A binder to this site has to cover exposed hydrophobic side chains on a largely helical surface while accommodating the acidic ones scattered among them. Nonpolar groups gain from burial, but a carboxylate pays for losing its water unless it receives a hydrogen bond or a countercharge in return. The target is a PIN domain-containing protein from the DPANN archaea, possibly one domain of a longer chain, and the binder is a nanobody of 122 residues.

Target sequence: MDLVIDANILFAALIKKGKTEELLFKDNLHIFAPEFIFEEFEKYSSLILEKTERSKEEFEKLIEILRKRIKIISSEETEEYLIEAIKICPDKKDTDYFALALKMNCAIWSNDNTIKAKQNRIDIYSTEDLMKLI

Starting nanobody: QVQLVESGGGVVQAGGSLRLSCAASGSILFIITAAWYRQAPGNVRRLVAAIRSSRGGRNYEDSVRGRFTISRDNAENTVSLQMNSLKPEDTAIYYCNVKALLTATLESENSWGQGTQVTVSS

All structures and binding effects here are computed by a model, not measured. Numbering runs sequentially along each chain, without an antibody scheme. Each round makes substitutions in the template, meaning the best design so far.

## Round 1: positions 106 and 107

L106->F + E107->L changes neighbouring residues in the binder's CDR3. L106 rests against target F41, F59 and I63, with a backbone hydrogen bond to S45, while E107 only grazes target S45 and L49. If this pair is tested, it is predicted to come out ahead of the starting design, so it becomes the template.

F106 keeps the leucine's contacts and extends to target I48 and L49, and L107 also lies against L49. A larger ring and the removal of a charge plausibly suit this hydrophobic patch, although their contributions cannot be separated.

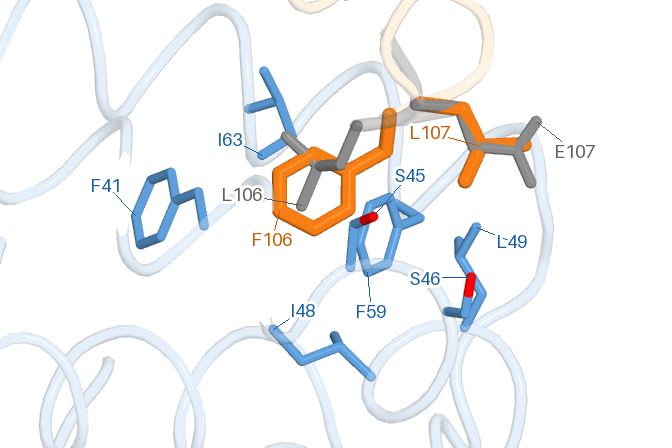
L106->F + E107->L near target F41, L49, F59 and I63, with old side chains in gray, new ones in orange and target residues in blue. In every panel, a dashed line is a polar contact in that particular model; the description keeps to bonds found in a majority of the models.

## Round 2: position 30

F30->V replaces a CDR1 ring that lies against target E35 and F38. Predicted binding by this variant trails that of the template, which stays.

V30 still meets F38 but no longer reaches E35. The lost contact is a possible cause, though one substitution is thin evidence for what a position needs.

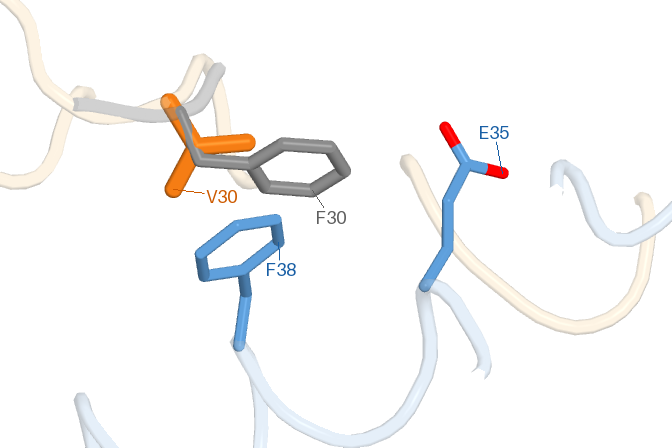
F30->V beside target E35 and F38.

## Round 3: position 108

S108->Q lengthens a CDR3 residue that sits against target E42 and hydrogen bonds to it. Incorporating it is expected to reduce affinity sharply, and the serine is kept.

Q108 hardly reaches E42, and binder L29 and I32 lose their packing on target F38, despite a new salt bridge from binder R52 to E42. Glutamine can donate hydrogen bonds, but it is probably too long to do so from here.

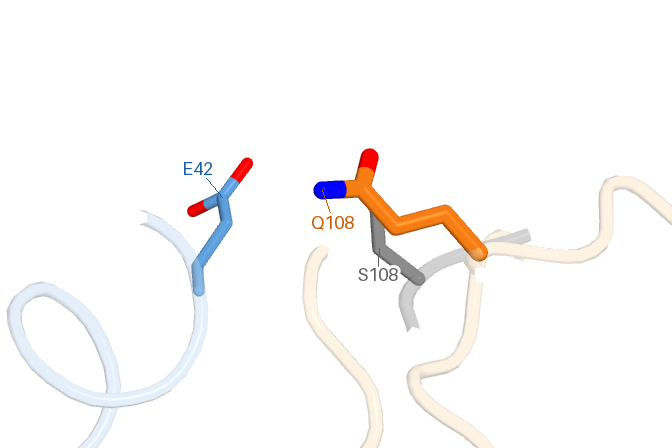
S108->Q beside target E42.

## Round 4: positions 29 and 99

L29->R + K99->F alters both CDR1 and CDR3. In the template, L29 contacts target F38, I63 and R67, and K99 forms a salt bridge with target E42. The variant's modelled engagement with the target fades drastically, so neither substitution is retained.

The model finds no reliable placement for this binder. Arginine would bring positive charge close to target R67, and phenylalanine would deprive E42 of a countercharge. Either or both could be responsible.

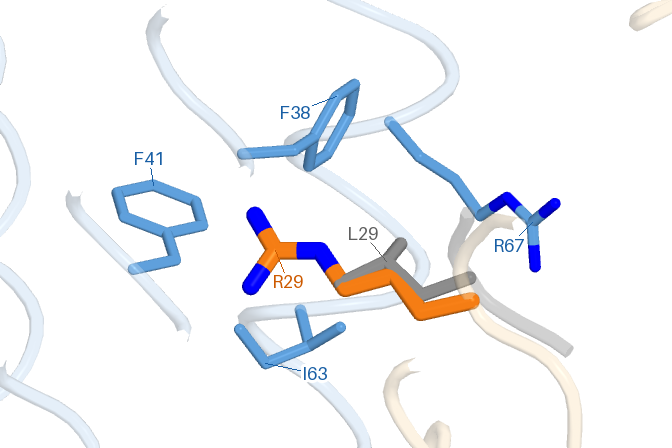
L29->R, with the variant laid onto the earlier design's pose, near target F38, F41, I63 and R67.

## Round 5: position 29

L29->F puts an aromatic ring in place of the leucine that touches target F38, I63 and R67. If tested, it should come out behind the template according to the model, and the leucine stays.

F29 keeps I63 and R67 but trades F38 for F41. Binder I32 also leaves F38, and binder S108 loses its hydrogen bond to target E42. The extra bulk seems to shift the surrounding interface.

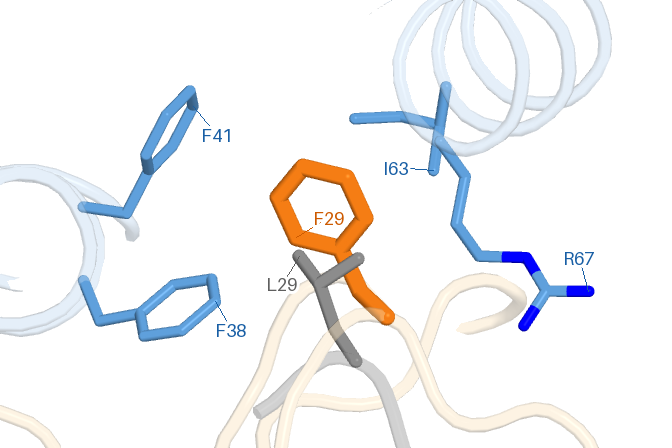
L29->F among target F38, F41, I63 and R67.

## Round 6: position 30

F30->S exchanges the ring on target E35 and F38 for a small hydroxyl side chain. Computed binding by this variant resembles that of the template, which is left unchanged.

Like valine, S30 retains F38 and gives up E35, so losing E35 cannot by itself account for round 2. The ring appears dispensable, and the contacts do not explain why serine fares better than valine.

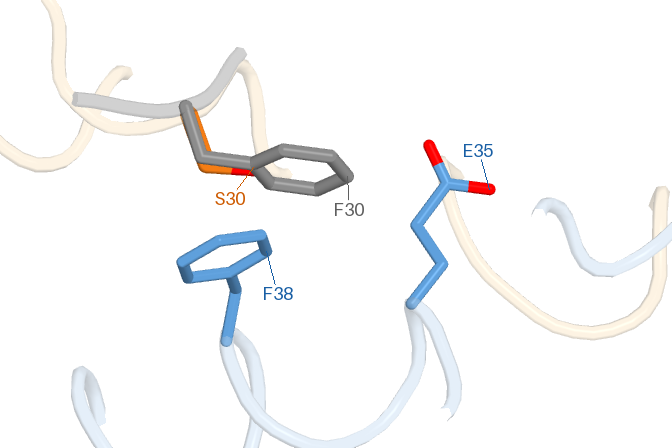
F30->S beside target E35 and F38.

## Round 7: position 55

R55->V replaces a CDR2 arginine that lies against target D96 and forms a salt bridge with it. Incorporating it is predicted to boost affinity, and this variant becomes the template.

V55 nestles against target S75, T78, E79, L82 and D96, and its backbone hydrogen bonds to D96. Elsewhere, binder L29 leaves target I63 and binder S54 loses a hydrogen bond to target E39. An exposed salt bridge competes with water, so close packing by a compact nonpolar group may well be worth more here.

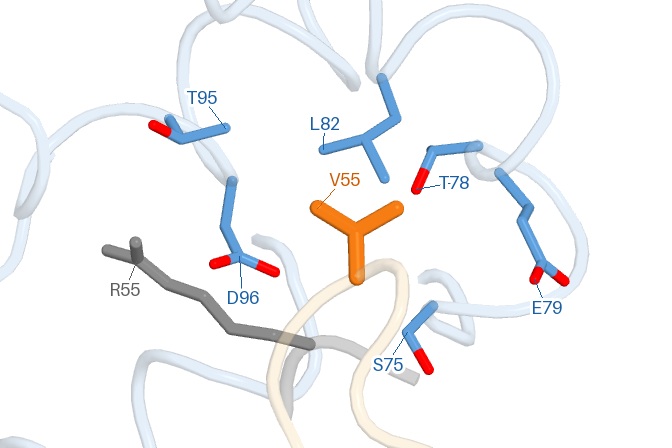
R55->V, with the old binder laid onto the new pose, among target S75, T78, E79, L82 and D96.

## Round 8: position 53

S53->G removes a CDR2 side chain that contacts target E35. The variant's engagement with the target likely fades in this prediction, so the serine remains.

G53 makes a backbone hydrogen bond to target E39, but its contact with E35 is gone. Glycine also makes a loop more flexible, which may raise the cost of ordering it against the target.

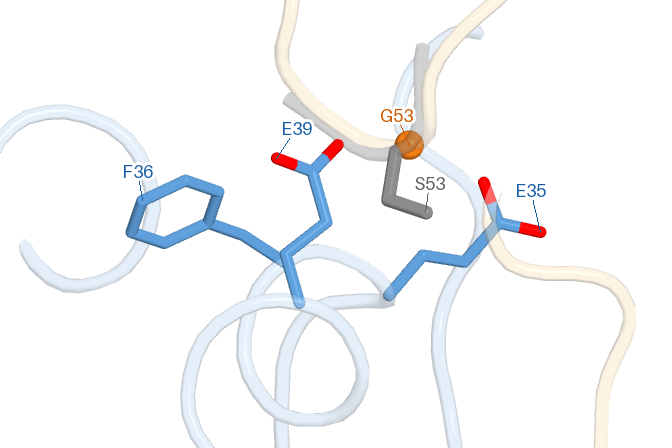
S53->G near target E35, F36 and E39.

## Round 9: position 101

L101->A shortens a CDR3 residue that rests on target F41 and E42. If tested, it is expected to come out far behind the template, and it is not carried forward.

A101 has no lasting contact with the target, and binder I32 loses its hold on target F38. Leucine probably fills space over the F41 ring that a methyl group cannot, supporting the packing nearby.

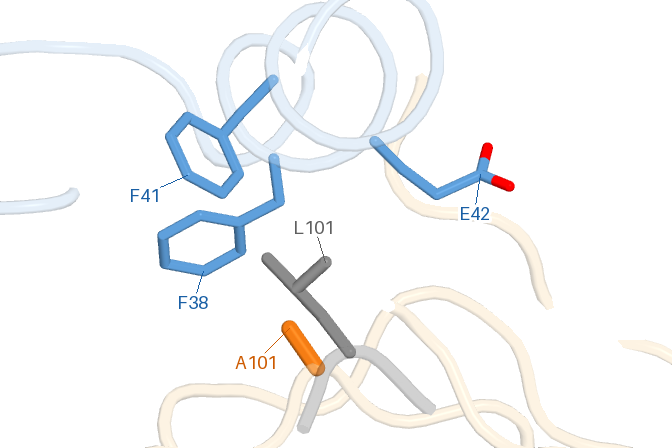
L101->A near target F38, F41 and E42.

## Round 10: positions 29 and 30

L29->D + F30->L changes adjacent CDR1 residues. L29 now touches target F38 and R67, and F30 touches target E35 and F38. Predicted binding by this variant trails that of the template by a wide margin, and both substitutions are dropped.

D29 forms a salt bridge with R67 but leaves F38, while L30 only brushes F38 and target I72. Binder I32 and L101 lose packing too. The new ion pair apparently fails to repay the lost nonpolar contact, though neither substitution can be blamed alone.

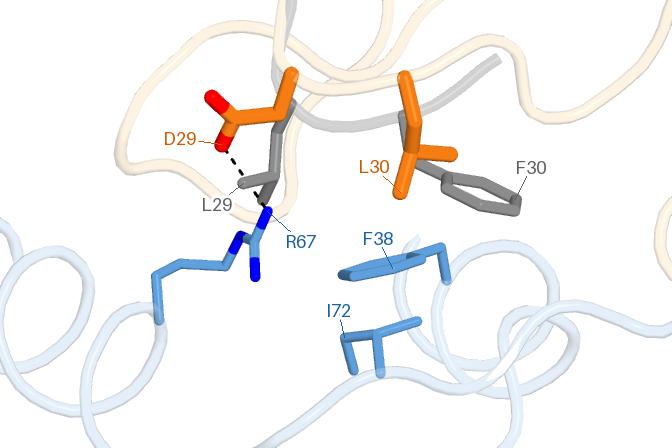
L29->D + F30->L, with the old binder laid onto the new pose, near target F38, R67 and I72.

## Round 11: position 30

F30->W enlarges the ring that sits on target E35 and F38. Incorporating it is predicted to reduce affinity greatly, so the template stands.

W30 keeps both contacts and adds target I72, but CDR3 shifts, with binder L101 losing target F41. The indole may be too bulky to fit without moving other loops. Touching more of the target locally does not guarantee a better interface overall.

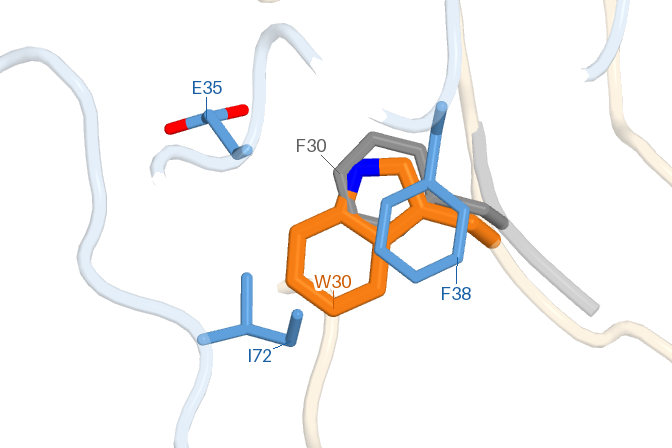
F30->W near target E35, F38 and I72.

## Round 12: position 54

S54->K puts a long cationic side chain in place of a CDR2 serine that contacts target F36. The variant's modelled engagement with the target intensifies, and it becomes the template.

K54 stays against F36 and adds a salt bridge to target D96, which lost its arginine partner in round 7. Lysine probably suits this spot because its methylenes can lie along the ring while its amine reaches the carboxylate, leaving binder V55 in place.

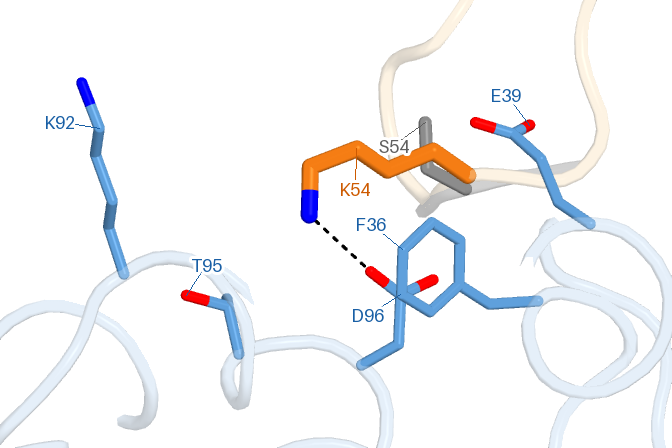
S54->K near target F36, E39, K92 and D96.

## Round 13: position 53

S53->R replaces a serine that, in the current template, touches target E35 and hydrogen bonds through its backbone to target E39. If tested, it should come out far behind the template by the model's estimate, and the serine is kept.

R53 preserves these interactions and adds a salt bridge to E35, packing on target F38 and a backbone hydrogen bond with target F36. Binder F30 loses E35, but that loss was tolerated in round 6. Crowding is conceivable, yet the contacts do not explain so large a drop.

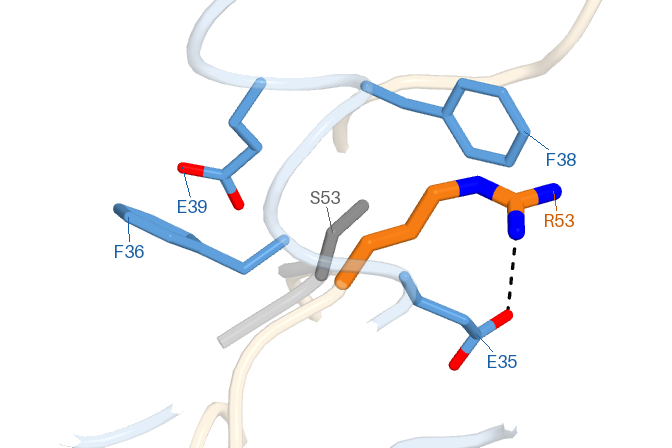
S53->R among target E35, F36, F38 and E39.

## Round 14: position 108

S108->K places a positive charge where serine touches target E42 and hydrogen bonds to it. Computed binding by this variant falls far short of the template's, and it is discarded.

No dependable bound arrangement emerges. Together with glutamine in round 3, this suggests that the position has room only for a short side chain, even when a longer one offers a complementary charge.

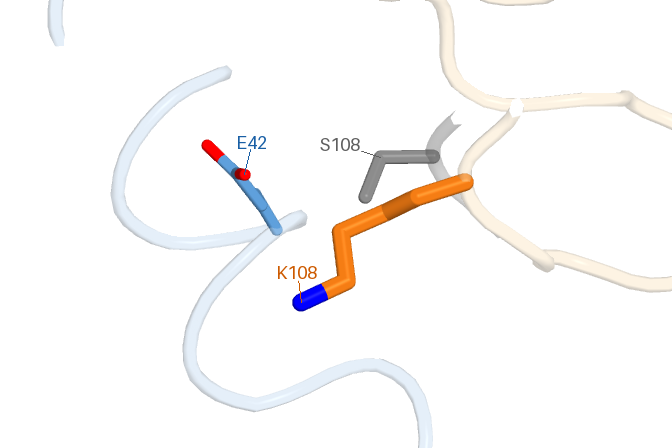
S108->K beside target E42.

## Round 15: position 54

K54->R swaps the cation that lies against target F36 and pairs with target D96. Incorporating it is not expected to alter affinity appreciably, so the template keeps lysine.

R54 reproduces both interactions and adds a hydrogen bond to the backbone of target K92, with no evident benefit. A long chain ending in a positive charge seems to be what matters.

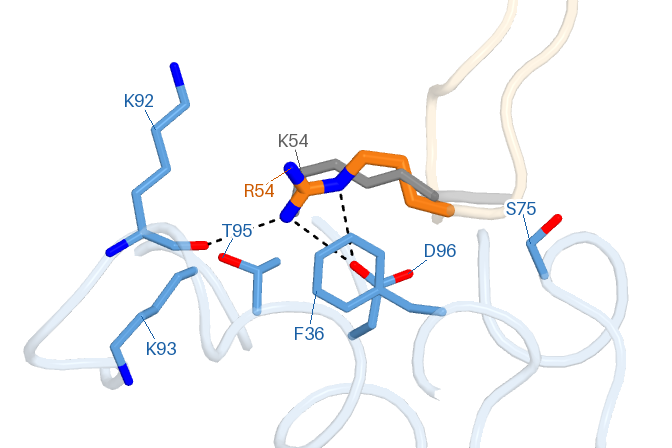
K54->R near target F36, K92 and D96.

## Round 16: positions 52 and 55

R52->H + V55->N makes two changes in CDR2. R52 forms a salt bridge with target E39, while V55 contacts target S75, E79, L82 and D96. The variant's predicted engagement with the target fades markedly, and neither substitution is kept.

H52 makes no persistent contact. N55 retains L82 and D96, including the backbone hydrogen bond, but loses S75 and E79, and binder L107 leaves target S45 and L49. The missing countercharge and the polar amide in valine's place are both plausible causes.

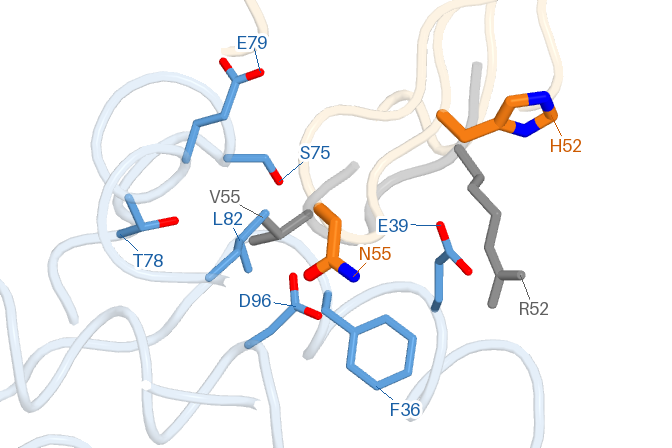
R52->H + V55->N near target E39, S75, E79, L82 and D96.

## What the target asks of a binder

The best design overall is the template from round 12, carrying S54->K + R55->V + L106->F + E107->L. It is predicted to bind far better than the starting nanobody, with a confidently modelled interface.

Final nanobody: QVQLVESGGGVVQAGGSLRLSCAASGSILFIITAAWYRQAPGNVRRLVAAIRSKVGGRNYEDSVRGRFTISRDNAENTVSLQMNSLKPEDTAIYYCNVKALLTATFLSENSWGQGTQVTVSS

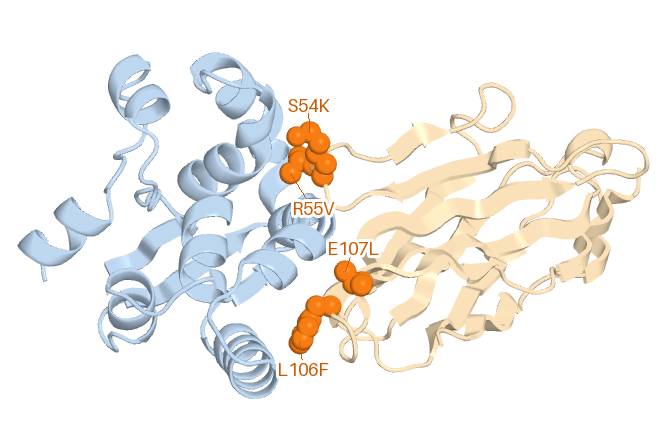
The final complex, with the target in pale blue, the binder in pale orange and the side chains that differ from the start as orange spheres.

The predictions favor nonpolar side chains of matched size over the target's hydrophobic surface. Binder L29, I32 and L101 cover target F38, and the F106 and L107 pair covers the patch formed by target F41, L49, F59 and I63. At binder position 55 they favor compact valine over arginine, seated against target L82.

For the acids, they favor lysine or arginine at binder position 54, reaching target D96, and a small serine at 108, hydrogen bonded to target E42. The final model also pairs binder R52, R58, R72 and K99 with target E39, E76, E35 and E42 respectively, though none of these is tested alone. Serine is preferred at binder position 53, and either phenylalanine or serine serves at 30.

The predictions argue against shortening binder L101, lengthening S108, enlarging L29, and placing valine or tryptophan at 30 or glycine or arginine at 53. On this acidic surface, added positive charge is favored only where the side chain carrying it also appears to fit.